# A nanobody against RNA polymerase subunit beta from Rothia

The surface this nanobody covers is mostly helical: three stretches of helix, a short loop leading into the first, and the target's C-terminal tip. The target is DNA-directed RNA polymerase subunit beta from Rothia, and the sequence may represent just one domain of it.

Target: MSERERAETAQTQPEQQTQPEAQNQPEVGSQPGGLTPVERRILEVERRRFKHQGSKEKAIIAAGFTPIAYYQRLNVMLDDERVRAAAPQIIDVLRARRDTD

Starting nanobody: QVQLQESGGGLVQAGDSLRLSCAASGRGFSLYPMGWFRQAPGKEREFVAGIKAGSGRTHYADFVKGRFTISRDNVKNTVYLQMNSLKPEDTAVYYCAARLGFSRIASPEDAGYWGQGTQVTVSS

Predicted starting complex, target first:
Amino acid sequence: MSERERAETAQTQPEQQTQPEAQNQPEVGSQPGGLTPVERRILEVERRRFKHQGSKEKAIIAAGFTPIAYYQRLNVMLDDERVRAAAPQIIDVLRARRDTD
Amino acid sequence: QVQLQESGGGLVQAGDSLRLSCAASGRGFSLYPMGWFRQAPGKEREFVAGIKAGSGRTHYADFVKGRFTISRDNVKNTVYLQMNSLKPEDTAVYYCAARLGFSRIASPEDAGYWGQGTQVTVSS
Repeated sequence: MSERERAETAQTQPEQQTQPEAQNQPEVGSQPGGLTPVERRILEVERRRFKHQGSKEKAIIAAGFTPIAYYQRLNVMLDDERVRAAAPQIIDVLRARRDTD
Repeated sequence: QVQLQESGGGLVQAGDSLRLSCAASGRGFSLYPMGWFRQAPGKEREFVAGIKAGSGRTHYADFVKGRFTISRDNVKNTVYLQMNSLKPEDTAVYYCAARLGFSRIASPEDAGYWGQGTQVTVSS
């Protein structure tokens, strides 16, 4: 099972086998190289393809965000080197869309 | 959600100028790439000009040839289209459009929100 698409079912991850509430990342919630659950949900939406803007907005809402809050947070994430280090390919694509062309 | 209302259209003669305005309501105007489109009778809606959120970078359809300028005012939540050297071929209903995201608007399929349109008529 690929880590990229685990949003809907069990993201968790990976880690794994503590079945109780320990899936809430028991070690340290803000390790330098890790993504928060919110950041992972945003990038999971960004990895999907949408034919229409309205379909993307529905996915954003289903992931738990208003569209404005979603894009405000994503804009901050694009300038955060910790986030880029964790997901460099998608962050570089999104930076190019924002900053060029 | 954003709602768009165009104004500034009218009847003018060839060579005249007009400035169209598009007032946006709702939160987050500065996050919306914006654009202008037009539709002449019997024709498909076509891209005229676009402006990105943030940087304000602009882009234009080839037929514009430097005659039109798009701009935005994030304090007034308004996008403008300054149209100079108008020609009868510019006669159309002009529509303001917006989307969310970082990609520019360059075709009707990119837009998530549309205004009602304002008529521009250029007589010879």

Numbering runs sequentially along each chain and follows no antibody scheme. The structures, and every gain, loss or lack of change described here, are computed rather than measured.

At the start, the binder's CDR1 rests on the target's middle helix, with Leu31 on Gln72 and Tyr32 on Ile68. From CDR2, Lys52 reaches target Arg97 and Asp101 at the C-terminal end. CDR3 spans the site: Arg99 and Tyr113 hydrogen-bond to target Gln53 and Glu57, Leu100 lies on target Pro67 and Tyr71, and Phe102 sits among target Leu74, Leu78, Arg97 and Arg98.

Each mutant is built on the best design so far, the reference, and compared with it. Mutations are always in the binder.

## CDR1 and the middle helix

A first look at proline 33 to serine suggests a large gain in predicted binding. Neither residue has a steady contact with the target, so the effect is probably indirect, perhaps because losing the proline ring lets the loops settle differently. Binder Ser55 gains a backbone hydrogen bond with target Arg98, and binder Arg99 and Leu100 now pack against target Gln53 and Ile68, respectively. Binder Phe102 leaves target Leu74 and Leu78. This mutant becomes the reference.

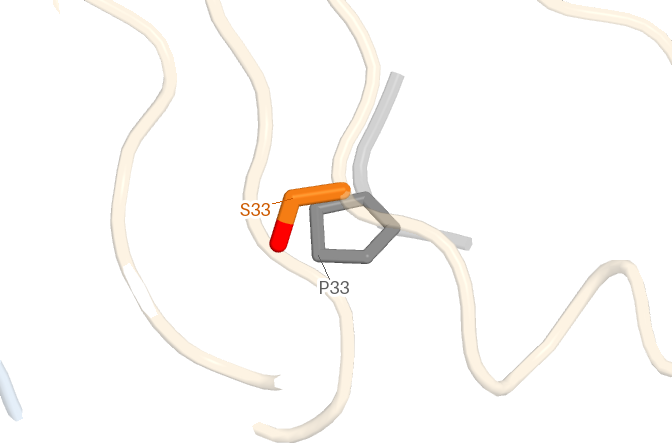
Proline 33 to serine, with the old side chain gray and the new one orange; target residues, blue in the close-ups, are too distant to appear here. Only one of the repeated predictions is pictured each time, with dashes for its possible hydrogen bonds; the text goes by what most predictions agree on, which may be fewer bonds.

If leucine 31 to isoleucine and arginine 57 to lysine are made together, the binder is predicted to bind worse. Ile31 keeps leucine's contacts with target Tyr71 and Gln72 and adds Ile68, while Lys57 holds target Thr100 just as arginine does. The contacts don't explain the loss, and this mutant alone cannot assign it to either mutation.

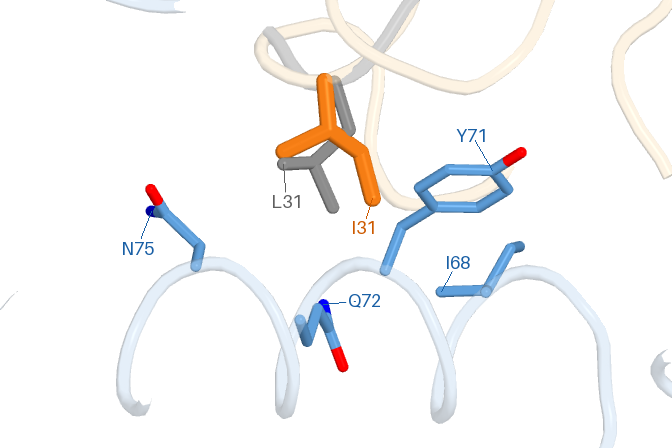
Leucine 31 to isoleucine, with target Ile68, Tyr71, Gln72 and Asn75.

With tyrosine 32 to phenylalanine and proline 108 to serine, the modelled grip neither tightens nor loosens. Tyr32 only grazes target Ile68, and Phe32, Pro108 and Ser108 make no steady contact. Hydrogen bonds from binder Lys52 to target Asp101 and from binder Leu100 to target Gln53 drop out at no evident cost. The tyrosine hydroxyl seems dispensable, but the reference stays.

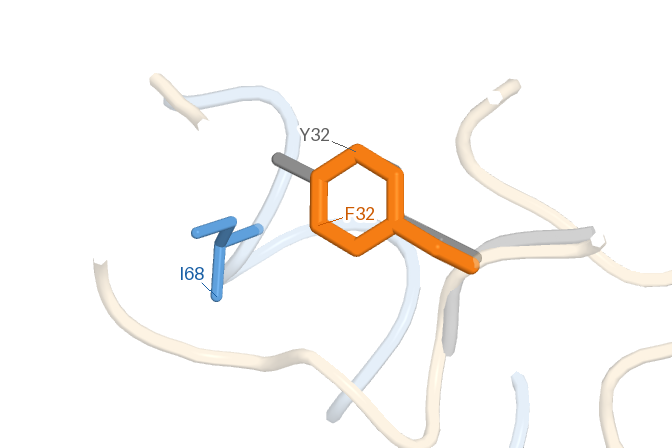
Tyrosine 32 to phenylalanine, with target Ile68.

## CDR3 and CDR2 across the middle and C-terminal helices

Leucine 100 to methionine with glycine 101 to leucine seems to hurt predicted binding severely. In the reference, Leu100 covers a nonpolar patch formed by target Pro67, Ile68 and Tyr71, and its backbone bonds to target Gln53. Gly101 just brushes that same tyrosine. The mutant cannot be placed on the target with confidence, so there are no new contacts to read, and either mutation could be responsible.

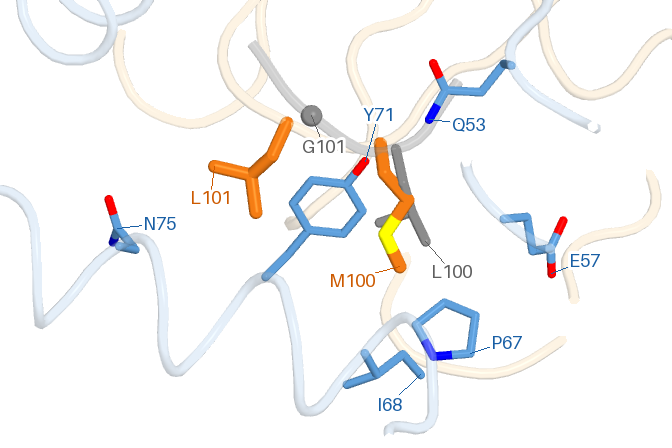
Leucine 100 to methionine and glycine 101 to leucine, with target residues including Gln53, Pro67, Ile68 and Tyr71.

If we change phenylalanine 102 to valine and glutamate 109 to glutamine, the binder is expected to bind about equally well. The smaller valine keeps target Arg98 but loses Asn75. Gln109 retains target His52, adds Lys51 and forms a backbone hydrogen bond with Gln53. CDR2 trades some bonds to the target's C-terminal backbone for others. Gains may be offsetting losses, and neither mutation is kept.

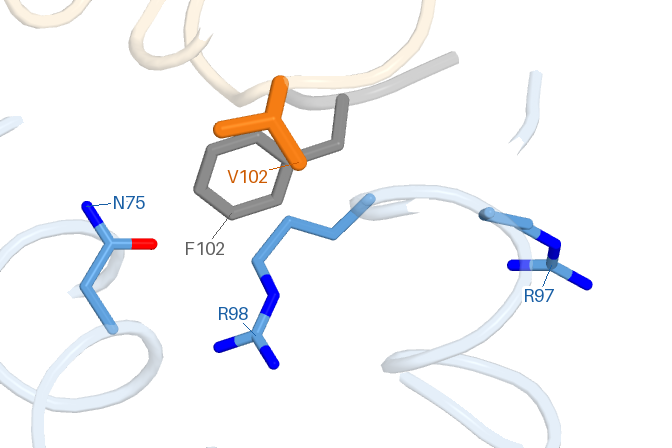
Phenylalanine 102 to valine, with target Asn75, Arg97 and Arg98.

The computed grip of the arginine 57 to asparagine mutant is essentially unchanged. Asparagine still hydrogen-bonds to the backbone of target Thr100, though it no longer packs on that residue. Arginine's length and charge therefore appear unnecessary here, but with nothing gained the reference stands.

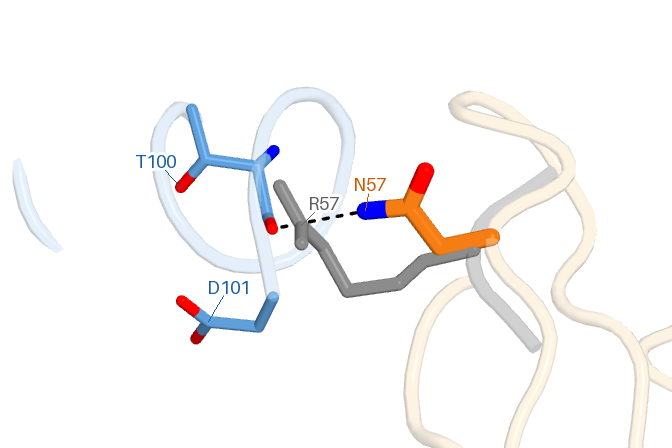
Arginine 57 to asparagine, with target Thr100 and Asp101.

Glycine 101 to arginine comes out as a heavy loss in predicted binding. A residue with no side chain, lightly touching target Tyr71, gives way to a long, charged one, and no reliable binding arrangement emerges. There may be too little room, or the loop may need a backbone shape that glycine adopts most easily.

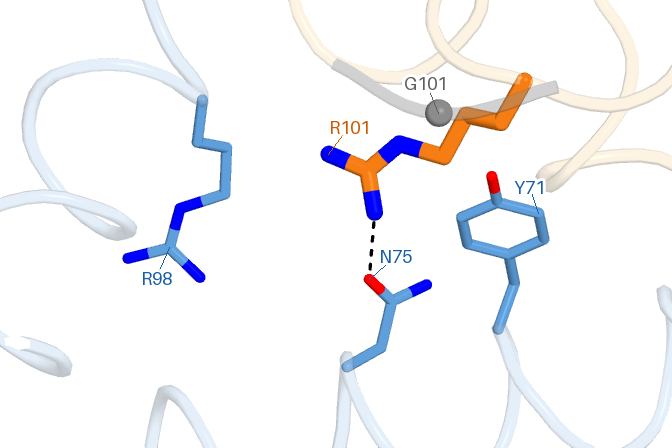
Glycine 101 to arginine, with target Tyr71, Asn75 and Arg98.

Make serine 55 to leucine along with glutamate 109 to glutamine, and the binder should bind about as well as before, by prediction. Leu55 keeps target Asp99 but gives up Thr100 and the backbone bond with Arg98. Binder Arg57 shifts its hydrogen bond from target Thr100 to Asp99. This time Gln109 has no steady contact, so its earlier gains seem to depend on context. The reference is unchanged.

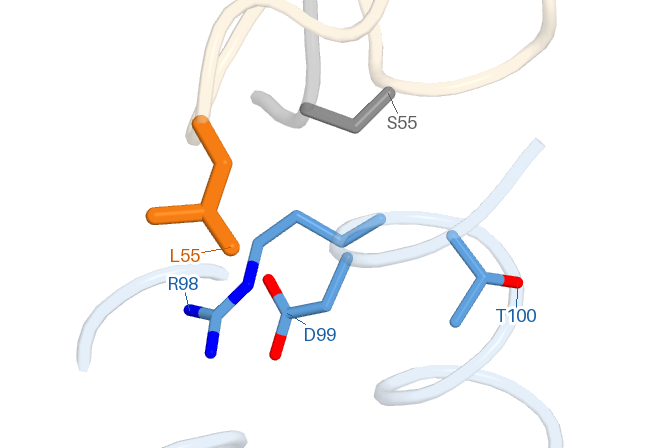
Serine 55 to leucine, with target Arg98, Asp99 and Thr100.

## Around the target's Tyr71 and Gln53

With leucine 31 to isoleucine alone, the modelled grip loosens. Both side chains pack on target Tyr71 and Gln72, so the contacts offer no explanation. Isoleucine branches closer to the backbone and may suit the loop less well. This mutation could by itself account for the earlier loss when it was paired with lysine 57.

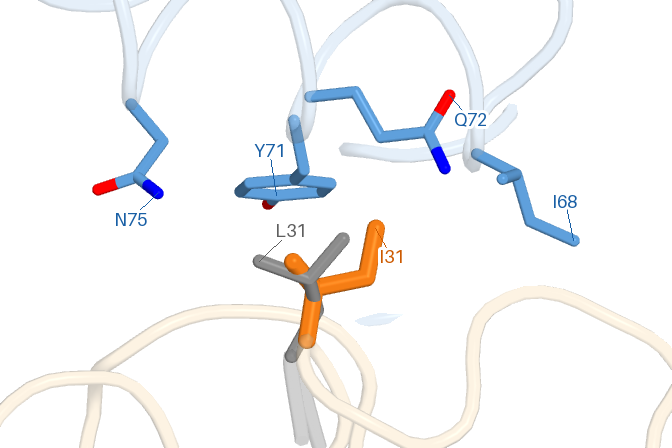
Leucine 31 to isoleucine as a single mutation, with target Ile68, Tyr71, Gln72 and Asn75.

Glycine 101 to tyrosine appears to weaken predicted binding greatly. Locally it looks attractive: the ring packs on target Tyr71, Leu74 and Asn75, and hydrogen bonds form with Asn75. But binder Leu100 loses its backbone bond to target Gln53, binder Arg99 stops packing there, and binder Ser55 loses its bond with target Arg98. Accommodating the ring seems to unseat contacts on both sides.

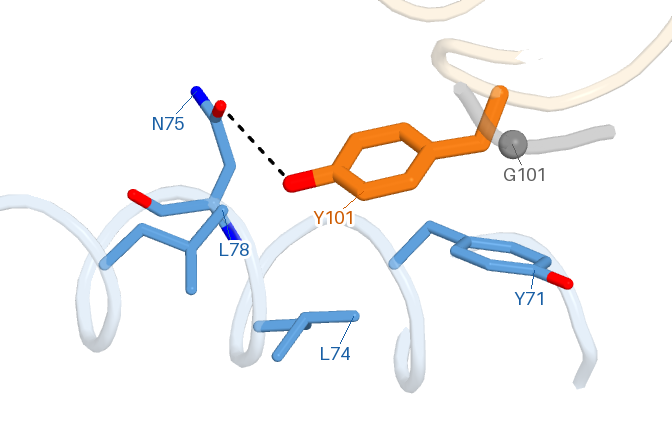
Glycine 101 to tyrosine, with target Tyr71, Leu74, Asn75 and Leu78.

If aspartate 110 to glutamate and alanine 111 to proline are introduced, predicted binding stays about level. Either acid only skims target Gln53, as does the new proline. Binder Arg99 loses its hold on that glutamine and binder Lys52 its bond to target Asp101, and the contacts don't show why this costs so little. Neither mutation goes forward.

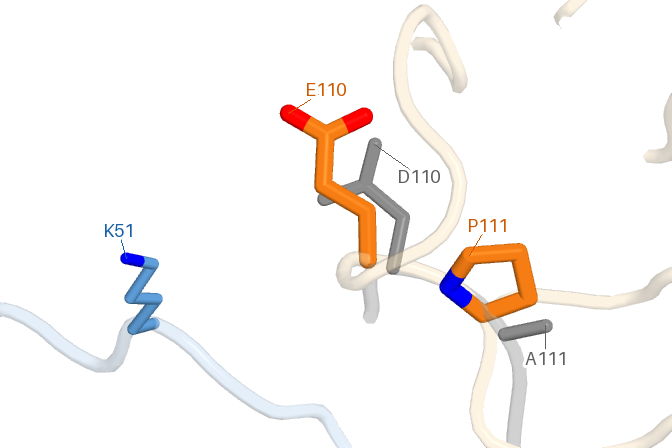
Aspartate 110 to glutamate and alanine 111 to proline, with target Lys51.

The predicted grip loosens sharply with serine 55 to leucine and glycine 101 to valine. No dependable model of the complex results, so we cannot see what replaces serine's contacts with target Arg98 to Thr100. Leu55 is tolerated in its earlier pairing, whereas every mutant lacking Gly101 so far fares badly, making valine the likelier cause.

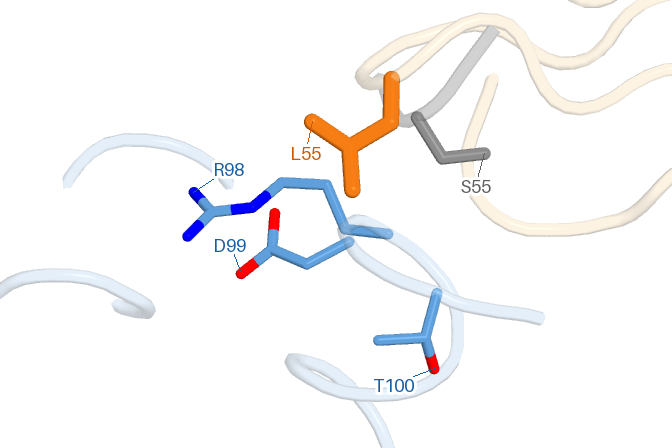
Serine 55 to leucine, with the mutant laid onto the reference's pose beside target Arg98, Asp99 and Thr100.

## The face around the target's Ile68 and Tyr71

Glycine 28 to lysine seems to help predicted binding. Glycine has no steady contact, whereas lysine reaches target Ile68, presumably using the hydrocarbon part of its side chain. Elsewhere, binder Tyr113 now packs on target Glu57, and binder Arg99 comes close to target Lys56, a meeting of like charges that is apparently tolerated. This mutant, carrying Lys28 and Ser33, becomes the reference.

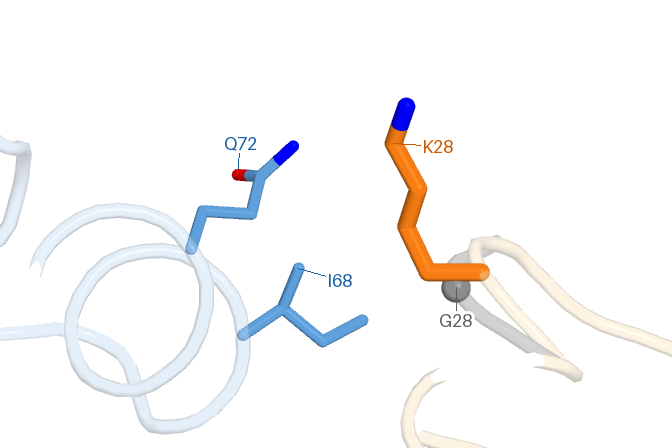
Glycine 28 to lysine, with target Ile68 and Gln72.

If we change glycine 101 to phenylalanine, the binder is expected to bind far worse. The ring packs on target Tyr71 and Asn75, but binder Leu31 loses Tyr71, and binder Ser55 loses target Arg98 and Asp99. Charged, aliphatic and aromatic replacements now all accompany large losses, which points to a need for glycine's small size or backbone freedom.

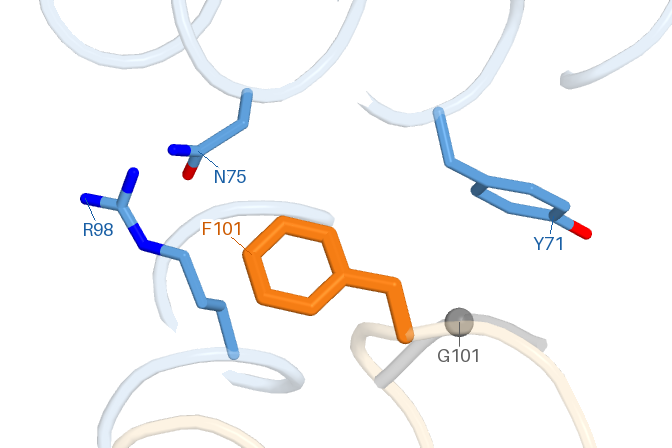
Glycine 101 to phenylalanine, with target Tyr71, Asn75 and Arg98.

The modelled grip of the tyrosine 32 to glycine mutant loosens. Tyrosine's own touch on target Ile68 is faint, but without it binder Lys28 also leaves Ile68, and CDR2 loses contacts at target Asp99 and Asp101, despite a new bond to Arg98. Since phenylalanine is tolerated in the earlier double mutant, the ring may serve to brace the binder's loops.

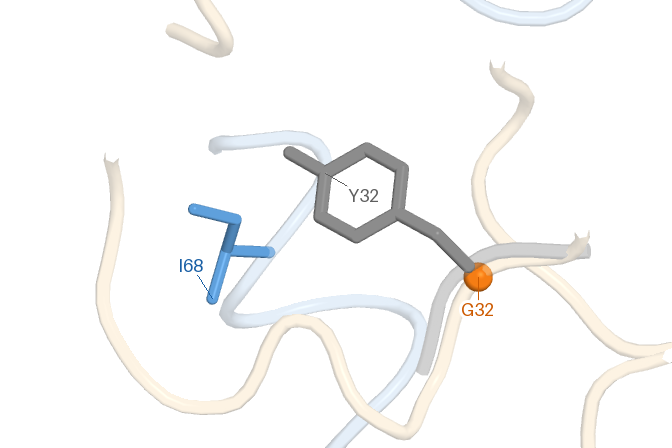
Tyrosine 32 to glycine, with target Ile68.

## The two flanks: the target's Gln53 to Glu57 and its C-terminal end

Tyrosine 113 to histidine looks harmful to predicted binding. Tyrosine both packs on target Glu57 and hydrogen-bonds to it, while histidine hardly makes contact. The shorter side chain probably cannot put a donor within reach of the carboxylate.

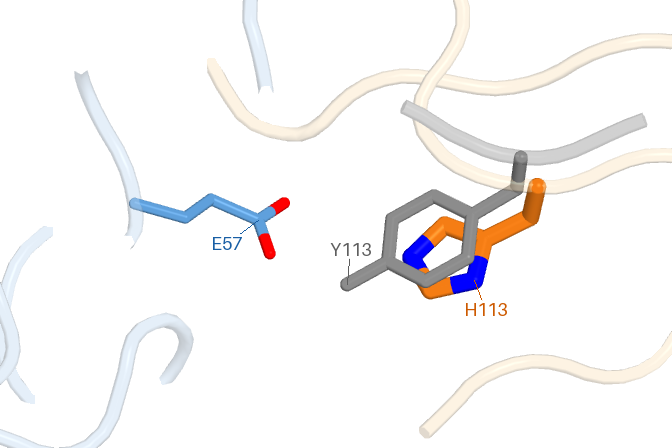
Tyrosine 113 to histidine, with target Glu57.

With arginine 99 to lysine, the binder is predicted to bind worse. Lysine still packs on target Gln53 and is no longer close to target Lys56, but the hydrogen bond to Gln53 goes, as does binder Tyr113's packing on target Glu57. Binder Lys28 picks up target Gln72 without making up the difference. Positive charge alone seems insufficient, and arginine's reach and broad guanidinium group probably matter.

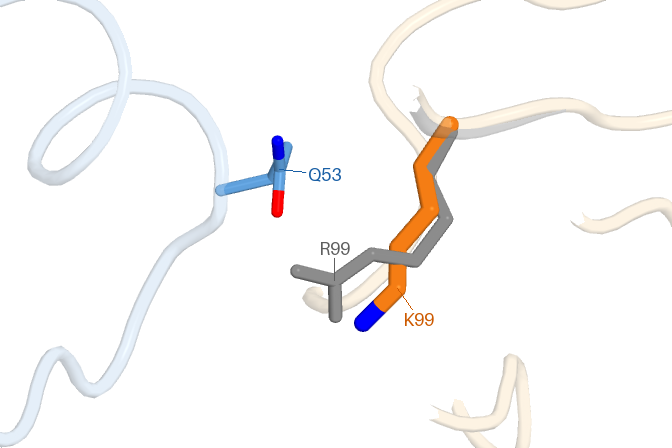
Arginine 99 to lysine beside target Gln53, with the old binder laid onto the new pose.

For tyrosine 32 to serine with lysine 52 to arginine, the computed grip loosens greatly. Arg52 keeps the bond to the backbone of target Arg97 and trades a backbone bond to target Asp101 for a salt bridge. Ser32 has no steady contact, and across the site binder Tyr113 lets go of target Glu57. Losing the ring at 32 plausibly contributes, as with glycine, but arginine's share cannot be separated.

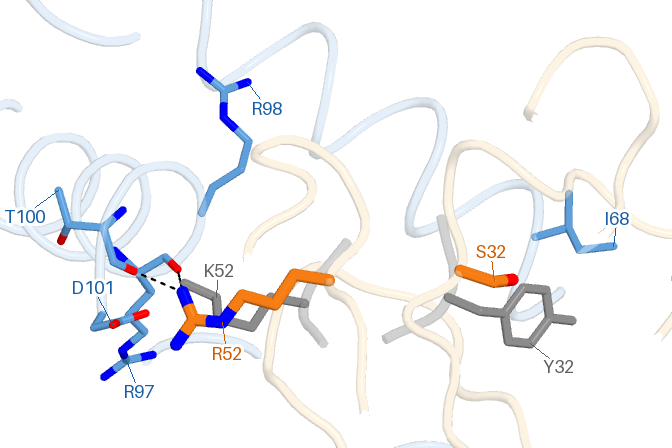
Tyrosine 32 to serine and lysine 52 to arginine, with target Ile68, Arg97, Arg98, Thr100 and Asp101.

Serine 55 to aspartate with glycine 112 to threonine seems to improve predicted binding. Thr112 packs on target Glu57, where glycine only brushes target Gln53. Asp55 loses serine's backbone bond and sits loosely by target Arg98 and Asp99. Meanwhile binder Lys52 gains a bond to the backbone of target Arg98, binder Arg57 moves from target Thr100 to Asp99, and binder Phe102 exchanges target Asn75 for Leu78. Neither mutation is tested alone, so the credit belongs to the pair, and both are kept.

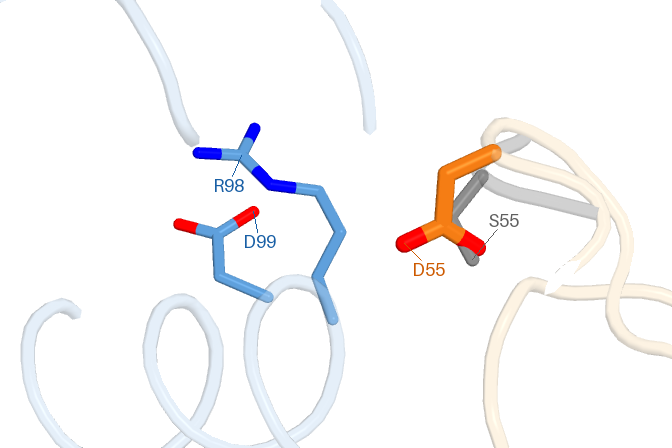
Serine 55 to aspartate beside target Arg98 and Asp99, with the old binder laid onto the new pose.

## The whole interface

The best design combines glycine 28 to lysine, proline 33 to serine, serine 55 to aspartate and glycine 112 to threonine. Its interface is confidently modelled, and it is predicted to bind far better than the starting nanobody.

Final nanobody: QVQLQESGGGLVQAGDSLRLSCAASGRKFSLYSMGWFRQAPGKEREFVAGIKAGDGRTHYADFVKGRFTISRDNVKNTVYLQMNSLKPEDTAVYYCAARLGFSRIASPEDATYWGQGTQVTVSS

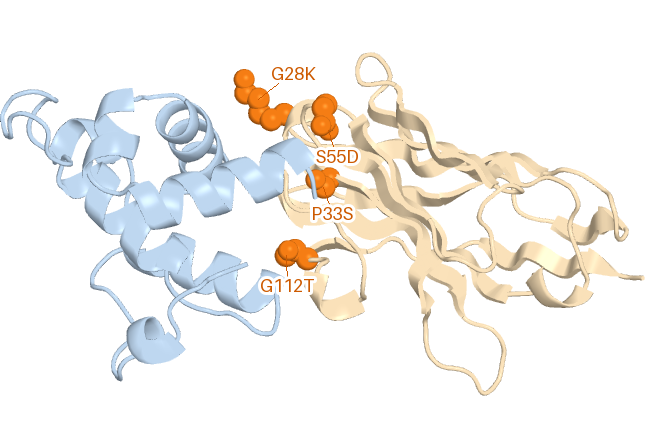
The final complex, with the target pale blue, the binder pale orange and the side chains that differ from the start as orange spheres.

## What this target wants

On the middle helix, the predictions favor nonpolar packing. Binder Leu100 covers target Pro67, Ile68 and Tyr71, Lys28 adds a long side chain against target Ile68, and leucine is preferred to isoleucine at 31, against target Gln72. Behind these, they favor an aromatic ring at 32 and serine over proline at 33.

On the first helix, they favor long hydrogen-bond donors: binder Arg99 for target Gln53, and binder Tyr113 for target Glu57, with Thr112 packing alongside.

At the C-terminal end, binder Lys52 and Arg57 bond to the target's backbone, and binder Arg104, never varied, forms a salt bridge with target Asp101. Binder Phe102 packs among target Leu78, Leu94, Arg97 and Arg98. Positions 55, 57 and 102 appear to allow some variation.

The predictions argue against shortening Tyr113 to histidine, swapping Arg99 for lysine or removing the ring at 32. Most of all, they favor leaving binder position 101 as glycine, even when a larger side chain would make appealing new contacts.